Designing a minibinder against a P-loop ATPase family protein from Saccharopolyspora shandongensis

Target sequence: MPDWPVQSRPFRGGARAHAVIPPIVLLLSFGYSQRVPPPANFSLDVRSAPNPLRIPEFRGLSVLDESVQKWMLAELDSWFDGLLDTLGPQLADAESRDSRALTWAFGCTTGHDQSVVLAELVGAAIRRTGTTVCIKHLDLATETMQHDADRVVIAP

Starting binder sequence: GLTEEEIIKELKEQIEQIVEILRQLKSYGMDKQAEKIKEKVLKEYGEKMPEEAKEFAEEKMKKL

Here is the predicted structure of the unmutated complex.
């Protein structure tokens, strides 16, 4: 997977002199039409985010496709950098406060599009920090997408 | 620095928080992902913990 133009800040897990378990981040996407927002440390309504369904070139592609992610990252522009500036301190604070688990949830209307892509973009951005990241798309409807979507990137 | 007793307390709190997110993962049907994290904690970090914290981790994760 190519590097994104988004600059990520390094987060170190286990930098103390004694054994420290690195933080775990659970990224959730959901649809407001499908469920009450799930419990989360941070939840963001992204119904106004760029919608890949409006792009004819993406017809027949999974929203998990790398071209969809690249398009959305470009459309979000500096807004995405601002989001990472909000999330990064939460992860740094988790390292310093003995909090080892964060849940970050993103909601769009159906849970099929914007929230899915955004969770993937955030996941890609923080994987460079060595943080264990789990992604669950709560309302992604097809078995093919579910099979490929639920994953963990475990810290080294 | 921290005393050994303070380190053990801190590790137990970390372990309980990880158990809670593993429970959350299982509630979403992510049992395989939860198992991978459990194995990493016990194998790669458990060997670096004081024995009391390691035993606490093993006991807590056995019940998942």
């Amino acid at each position: 997977m190519p590097d994104w133009p988004v600059q990520s800040r390094p987060f170190r897990g286990g930098a103390r002199a004694h054994a420290v378990i690195p933080p775990i981040v659970l990224l959730l996407s959901f649809g407001y039409s499908q469920r009450v927002p799930p419990p989360a440390n941070f939840s963001l309504d992204v119904r106004s985010a760029p919608n890949p369904l409006r792009i004819p070139e993406f017809r027949g592609l999974s929203v998990l496709d790398e071209s969809v992610q690249k398009w959305m990252l470009a459309e979000l522009d500096s807004w995405f950098d601002g989001l990472l500036d909000t999330l990064g301190p939460q992860l740094a604070d988790a390292e310093s406060r003995d909090s080892r688990a964060l849940t970050w949830a993103f909601g769009c209307t159906t849970g099929h599009d914007q929230s899915v892509v955004l969770a993937e973009l955030v996941g890609a951005a923080i994987r460079r920090t060595g943080t264990t990241v789990c992604i669950k798309h709560l309302d992604l409807a097809t078995e093919t997408m579910q099979h490929d979507a639920d994953r963990v990137v475990i810290a080294p | 620095g921290l005393t050994e007793e303070e380190i053990i307390k801190e590790l137990k709190e970390q372990i309980e928080q990880i158990v809670e997110i593993l429970r959350q993962l299982k509630s979403y049907g992510m049992d395989k992902q939860a198992e991978k994290i459990k194995e990493k904690v016990l194998k790669e970090y458990g060997e670096k913990m004081p024995e009391e914290a390691k035993e606490f981790a093993e006991e807590k994760m056995k019940k998942l």

Every structure and outcome here comes from a computer model's picture of the interface, and none is a laboratory measurement.

1. What happens when the starting binder takes alanine in place of Gln14, leucine in place of Ile21 and arginine in place of Lys48? The modelled interaction gets stronger, and this becomes the working design. On the first helix, Ile21 met only target Ala101, while leucine also reaches target Ile24 and Leu26, plausibly fitting these nonpolar strand residues better. Arg48, on the second helix, adds a hydrogen bond to the backbone of target Val20, and Ala14 gives one up to target Ile21. No single mutation can take the credit.

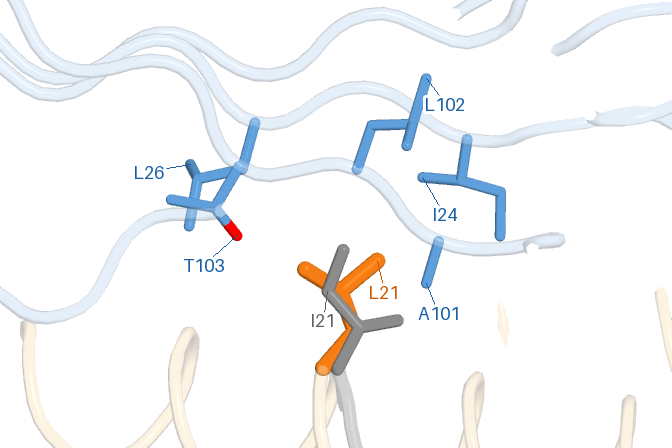
Leucine in place of Ile21 near target Ile24, Leu26 and Ala101, with the old side chain gray, the new one orange and target residues blue. These views use one predicted model apiece and draw its polar contacts as dashes; a bond that most other predictions lack is treated as absent in the text.

2. How does the binder fare with methionine in place of Tyr28 and valine in place of Gln33? It is predicted to bind far more weakly. Met28 keeps target Leu28 and Leu138 but loses the tyrosine's contacts with target Leu26 and Lys136. Val33, on the second helix, meets target Cys134 but cannot form glutamine's hydrogen bonds to the backbone of target His147 and Asp148. Either loss could matter.

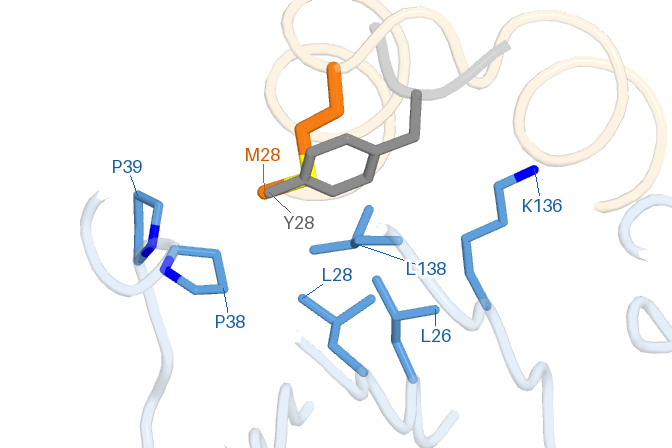
Methionine in place of Tyr28, with target Leu26, Leu28, Lys136 and Leu138.

3. What about glutamine in place of Ala14, arginine in place of Gln24 and alanine in place of Lys36? The prediction is essentially unchanged, and the working design stays. Arg24 preserves glutamine's hydrogen bonds to target Thr103 and the Pro39 backbone, and Lys36 had little contact to lose. Gln14 regains its bond to target Ile21, but the binder shifts and Arg48 loses its bond to target Val20, perhaps an even trade.

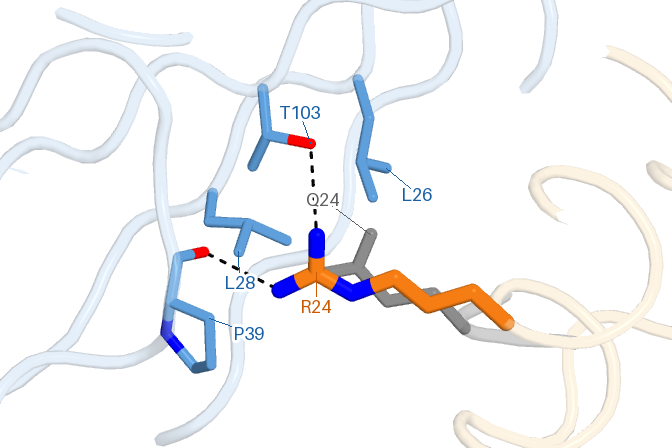
Arginine in place of Gln24, with target Leu26, Pro39 and Thr103.

4. What follows from methionine in place of Leu25 and alanine in place of Lys36? This design comes out ahead in the prediction and becomes the working design. Met25 lies against target Leu26 and Cys134, just as leucine did, and Ala36 has no lasting contact. Binder Leu11 picks up target Ile21, while binder Tyr28 lets go of target Leu26. Flexible methionine may fit the strand surface better, but the contacts do not settle the cause.

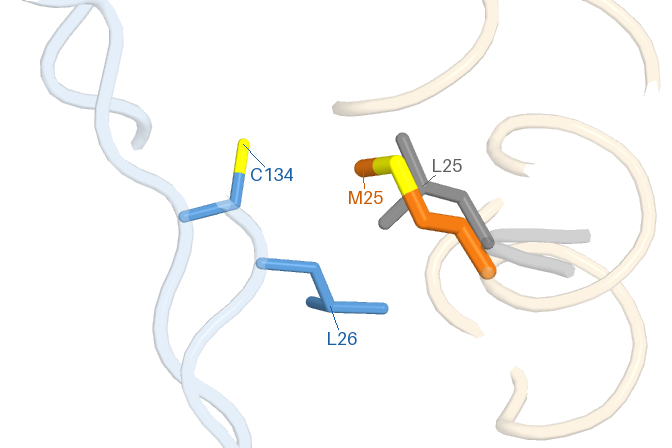
Methionine in place of Leu25, with target Leu26 and Cys134.

5. What is the effect of alanine in place of Tyr28 and glutamate in place of Ile37? The modelled interaction gets much weaker. Alanine is too short to cover target Leu28 and Leu138 as the ring did. On the second helix, Ile37 rested on target Ile24, which glutamate only grazes. Stripping nonpolar cover from both spots probably explains the drop.

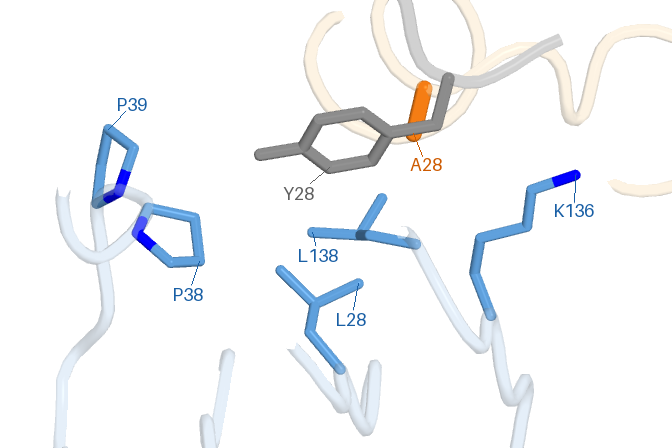
Alanine in place of Tyr28, with target Leu28, Lys136 and Leu138.

6. Where do tyrosine in place of Glu10, tryptophan in place of Leu21 and isoleucine in place of Tyr45 leave the binder? It falls far behind in the prediction. Tyr10 trades a salt bridge with target Arg16 for contacts with target His18 and Arg97, and Ile45 loses target Pro22. Trp21 adds hydrogen bonds to target Leu102 and Thr103, yet the binder moves and its Gln17 loses a bond to target Arg100. The large ring may be displacing the helix.

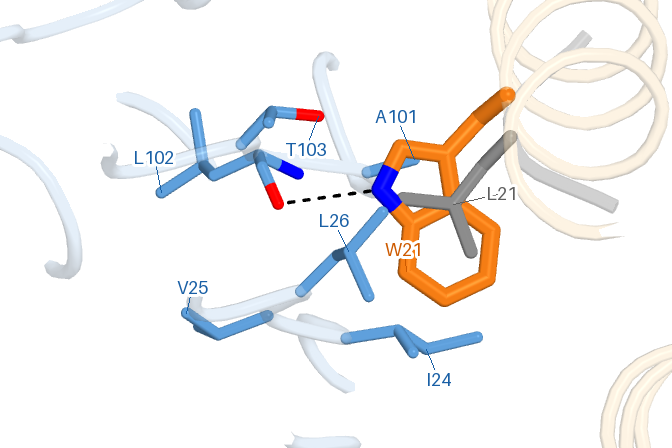
Tryptophan in place of Leu21, with target Ile24, Leu26, Ala101, Leu102 and Thr103.

7. What do threonine in place of Met30 and asparagine in place of Arg48 do? Together they are predicted to weaken binding greatly. From the loop between the helices, Met30 reached target Leu26 and Lys136, but the shorter, more polar threonine keeps only Lys136. Asn48 loses arginine's faint contact with target Ala19 and Val20. Uncovering target Leu26 may contribute, though these small changes hardly explain so large a drop.

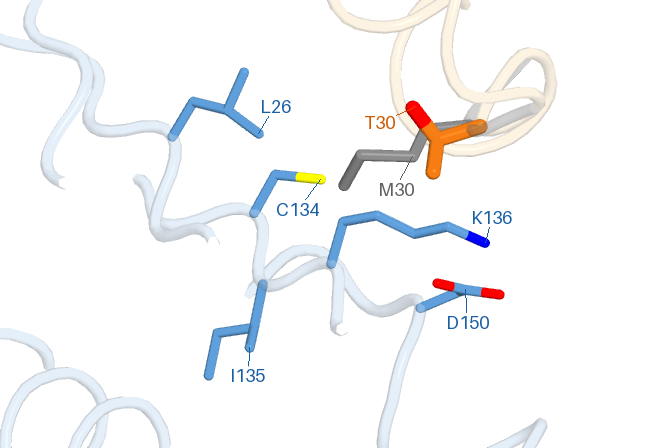
Threonine in place of Met30, with target Leu26, Cys134 and Lys136.

8. Do leucine in place of Glu16 and lysine in place of Glu44 matter? Predicted binding stays about the same, so neither is kept. Neither helix position holds a contact with the target before or after, which is probably why removing or reversing a charge there passes unnoticed.

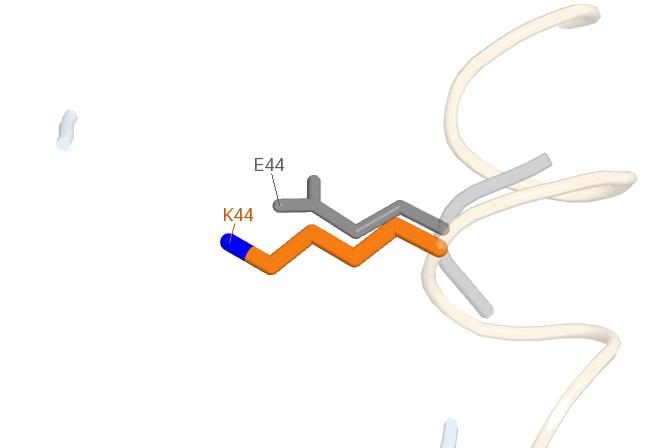
Lysine in place of Glu44, with no target residue close enough to draw.

9. What comes of tryptophan in place of Leu21, histidine in place of Gln24 and leucine in place of Met49? The design is predicted to bind much more weakly. Trp21 again bonds to the backbone of target Leu102, and again the binder shifts. His24 loses glutamine's hold on target Leu26, Pro39 and Thr103, and binder Met25 slips off target Leu26. Leu49 keeps methionine's contact with target Ile21, so the first-helix mutations are the likelier causes.

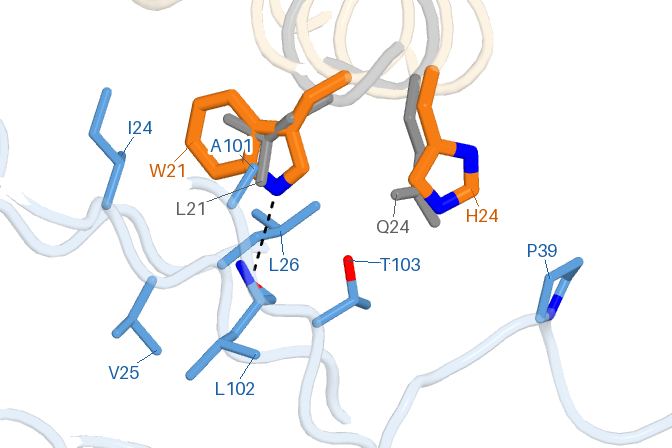
Tryptophan in place of Leu21 and histidine in place of Gln24, with target Ile24, Leu26, Pro39 and Thr103.

10. How does the binder respond to glutamine in place of Glu10 and glutamate in place of Gln33? The modelled interaction holds about level, and the working design stands. Gln10 loses the salt bridge to target Arg16 but also removes a negative charge near target Asp98, effects that may cancel. With the binder sitting somewhat differently, Glu33 meets target Val152, where glutamine only brushed target Cys134.

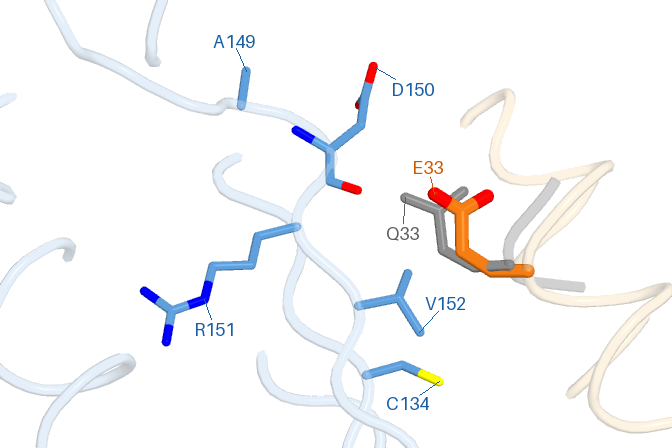
Glutamate in place of Gln33, with target Cys134, Asp150 and Val152.

11. What about isoleucine in place of Leu2, isoleucine in place of Leu11 and arginine in place of Lys40? The design ends roughly even in the prediction and is set aside. Position 2 had almost no contact to lose. Position 11 moves from target Ile21 to Val20 while binder Ile15 takes over Ile21, so that loop apparently keeps its nonpolar cover. Arg40 newly reaches target Ile154, with no evident net benefit.

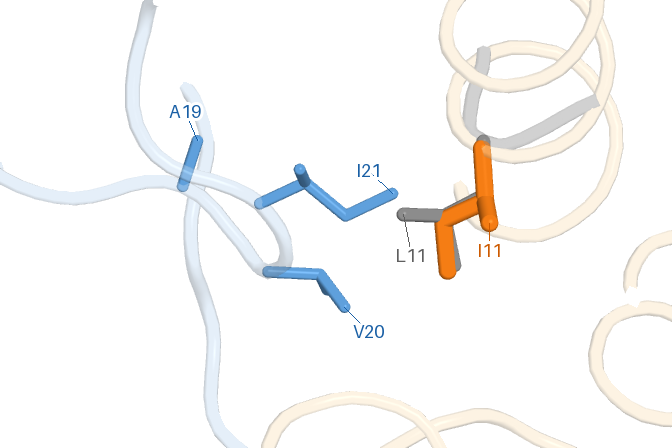
Isoleucine in place of Leu11, with target Ala19, Val20 and Ile21.

12. What results from tyrosine in place of Leu21, arginine in place of Gln24 and leucine in place of Tyr28? The modelled interaction becomes far weaker. Tyr21 bonds to the backbone of target Ala101 but loses target Ile24, and binder Leu28 only skims target Leu28 and Leu138. Arg24 keeps its position's hydrogen bonds and was tolerated in design 3, so suspicion falls mainly on the other mutations.

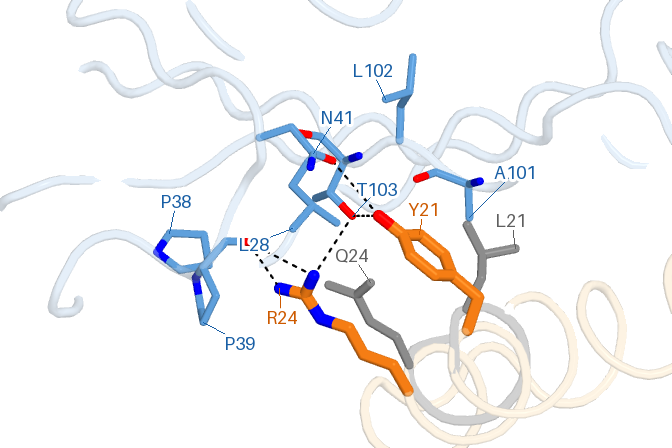
Tyrosine in place of Leu21 and arginine in place of Gln24, with target Pro39, Ala101, Leu102 and Thr103.

13. What happens with glutamine in place of Glu10 and lysine in place of Glu13? Predicted binding hardly moves, and the working design remains. Both new side chains only brush target Asp98, and lysine forms no salt bridge with it despite the opposite charge. As in design 10, the bridge to target Arg16 looks dispensable.

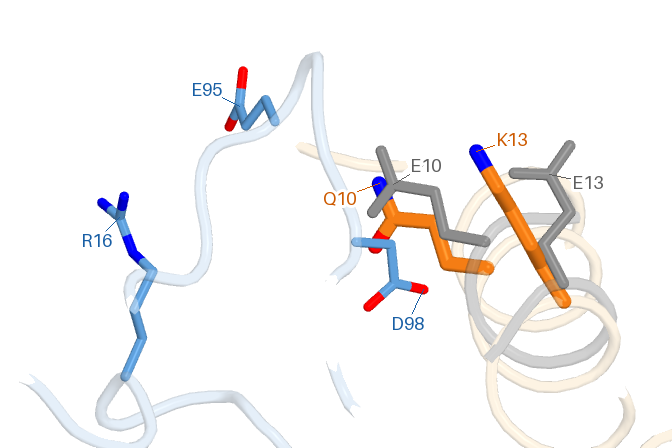
Glutamine in place of Glu10 and lysine in place of Glu13, with target Arg16, Glu95 and Asp98.

14. Do glutamate in place of Gln33 and valine in place of Leu64 change anything? The prediction shows no real difference, so both are dropped. Position 33 swaps a glancing contact with target Cys134 for equally faint ones with target Asp150 and Val152. Position 64, at the binder's tip, has no lasting contact either way.

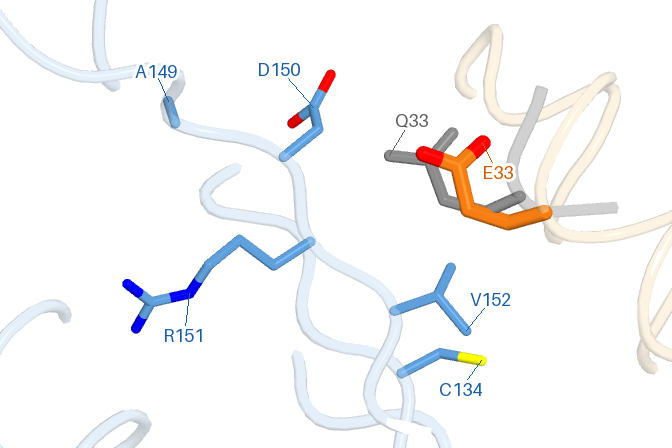
Glutamate in place of Gln33, with target Cys134, Asp150 and Val152.

15. How do methionine in place of Gln17, phenylalanine in place of Leu21 and proline in place of Arg48 play out? They are predicted to weaken binding sharply. Methionine cannot make glutamine's hydrogen bonds to the backbone of target Asp98 and Arg100. Phe21 adds target Val25, but the binder shifts, its Ile18 leaving target Ile24 and its Met25 leaving target Leu26. Proline may also distort the second helix.

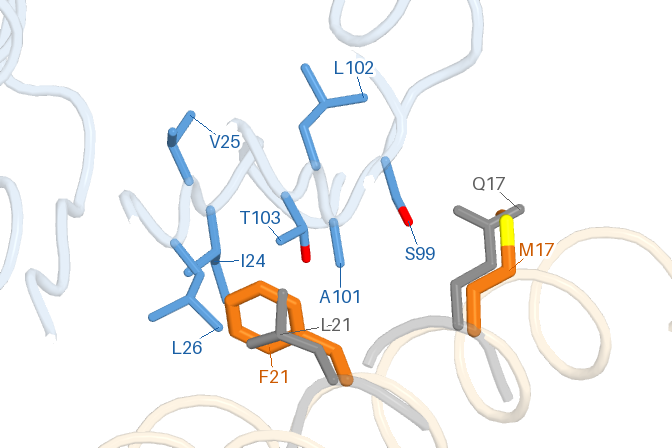
Phenylalanine in place of Leu21 and methionine in place of Gln17, with target Ile24, Leu26, Ser99 and Ala101.

16. What follows from tryptophan in place of Tyr28, glutamate in place of Ile37 and valine in place of Tyr45? The design comes out behind in the prediction. Trp28 keeps target Leu28 and Leu138 and adds target Pro38, with a shift in the binder's position. Glu37 sets a charge against nonpolar target Ile24, and the smaller Val45 loses target Pro22. Any of these could contribute.

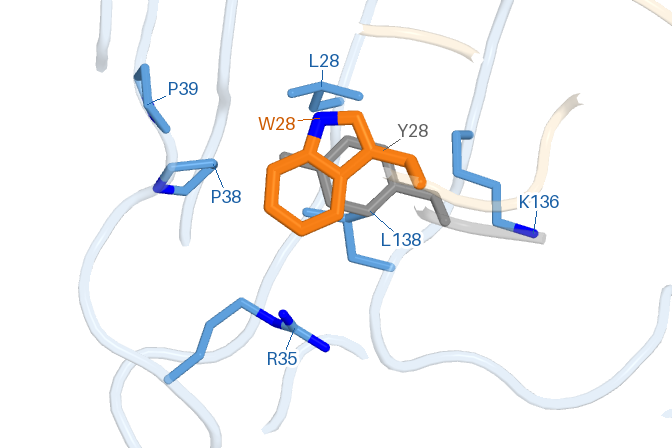
Tryptophan in place of Tyr28, with target Leu28, Pro38 and Leu138.

17. What is the effect of asparagine in place of Gln24, tryptophan in place of Tyr28 and methionine in place of Tyr45? The binder is predicted to bind far more weakly. It shifts, and Trp28 gains target Leu26, Pro38 and Lys136. Asparagine, however, seems too short for glutamine's bonds to target Pro39 and Thr103, and Met45 loses target Pro22. Those losses may outweigh the broader ring contact.

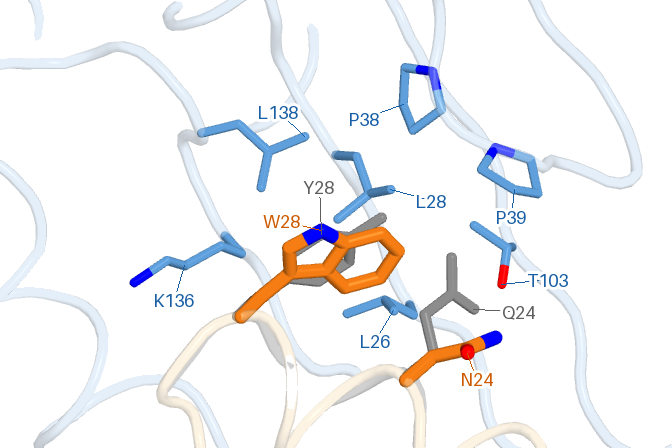
Tryptophan in place of Tyr28 and asparagine in place of Gln24, with target Leu28, Pro38, Pro39 and Thr103.

The best overall is design 4, which carries Ala14, Leu21, Met25, Ala36 and Arg48. It has a confidently modelled interface and is predicted to bind far more tightly than the starting binder.

Final binder sequence: GLTEEEIIKELKEAIEQIVELLRQMKSYGMDKQAEAIKEKVLKEYGERMPEEAKEFAEEKMKKL

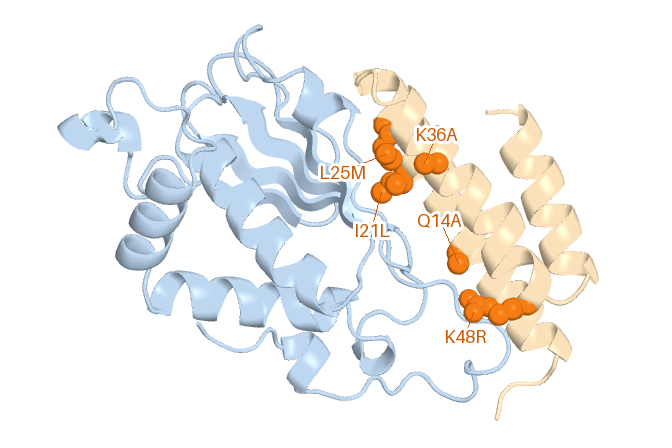
The whole final complex, target pale blue and binder pale orange, with side chains that differ from the start as orange spheres.

Because mutations always came in groups, the preferences at each position are inferences. The predictions favor medium-sized nonpolar side chains over target Ile24, Leu26, Ala101 and Cys134, supplied by binder Ile18, Leu21, Met25, Met30 and Ile37. They also favor tyrosine at binder position 28, against target Leu28 and Leu138, and at 45, against target Ile21 and Pro22. Beside this nonpolar core, they favor polar side chains long enough to form hydrogen bonds: binder Gln17 to the backbone of target Asp98 and Arg100, and binder Gln24 to target Pro39 and Thr103.

The predictions argue against aromatic rings at binder position 21, despite their extra contacts, and against shorter side chains at 24 or 30, glutamate at 37, and replacing either tyrosine or Arg48. Charge changes at binder positions 10, 13, 16, 33 and 44 appear to make little difference.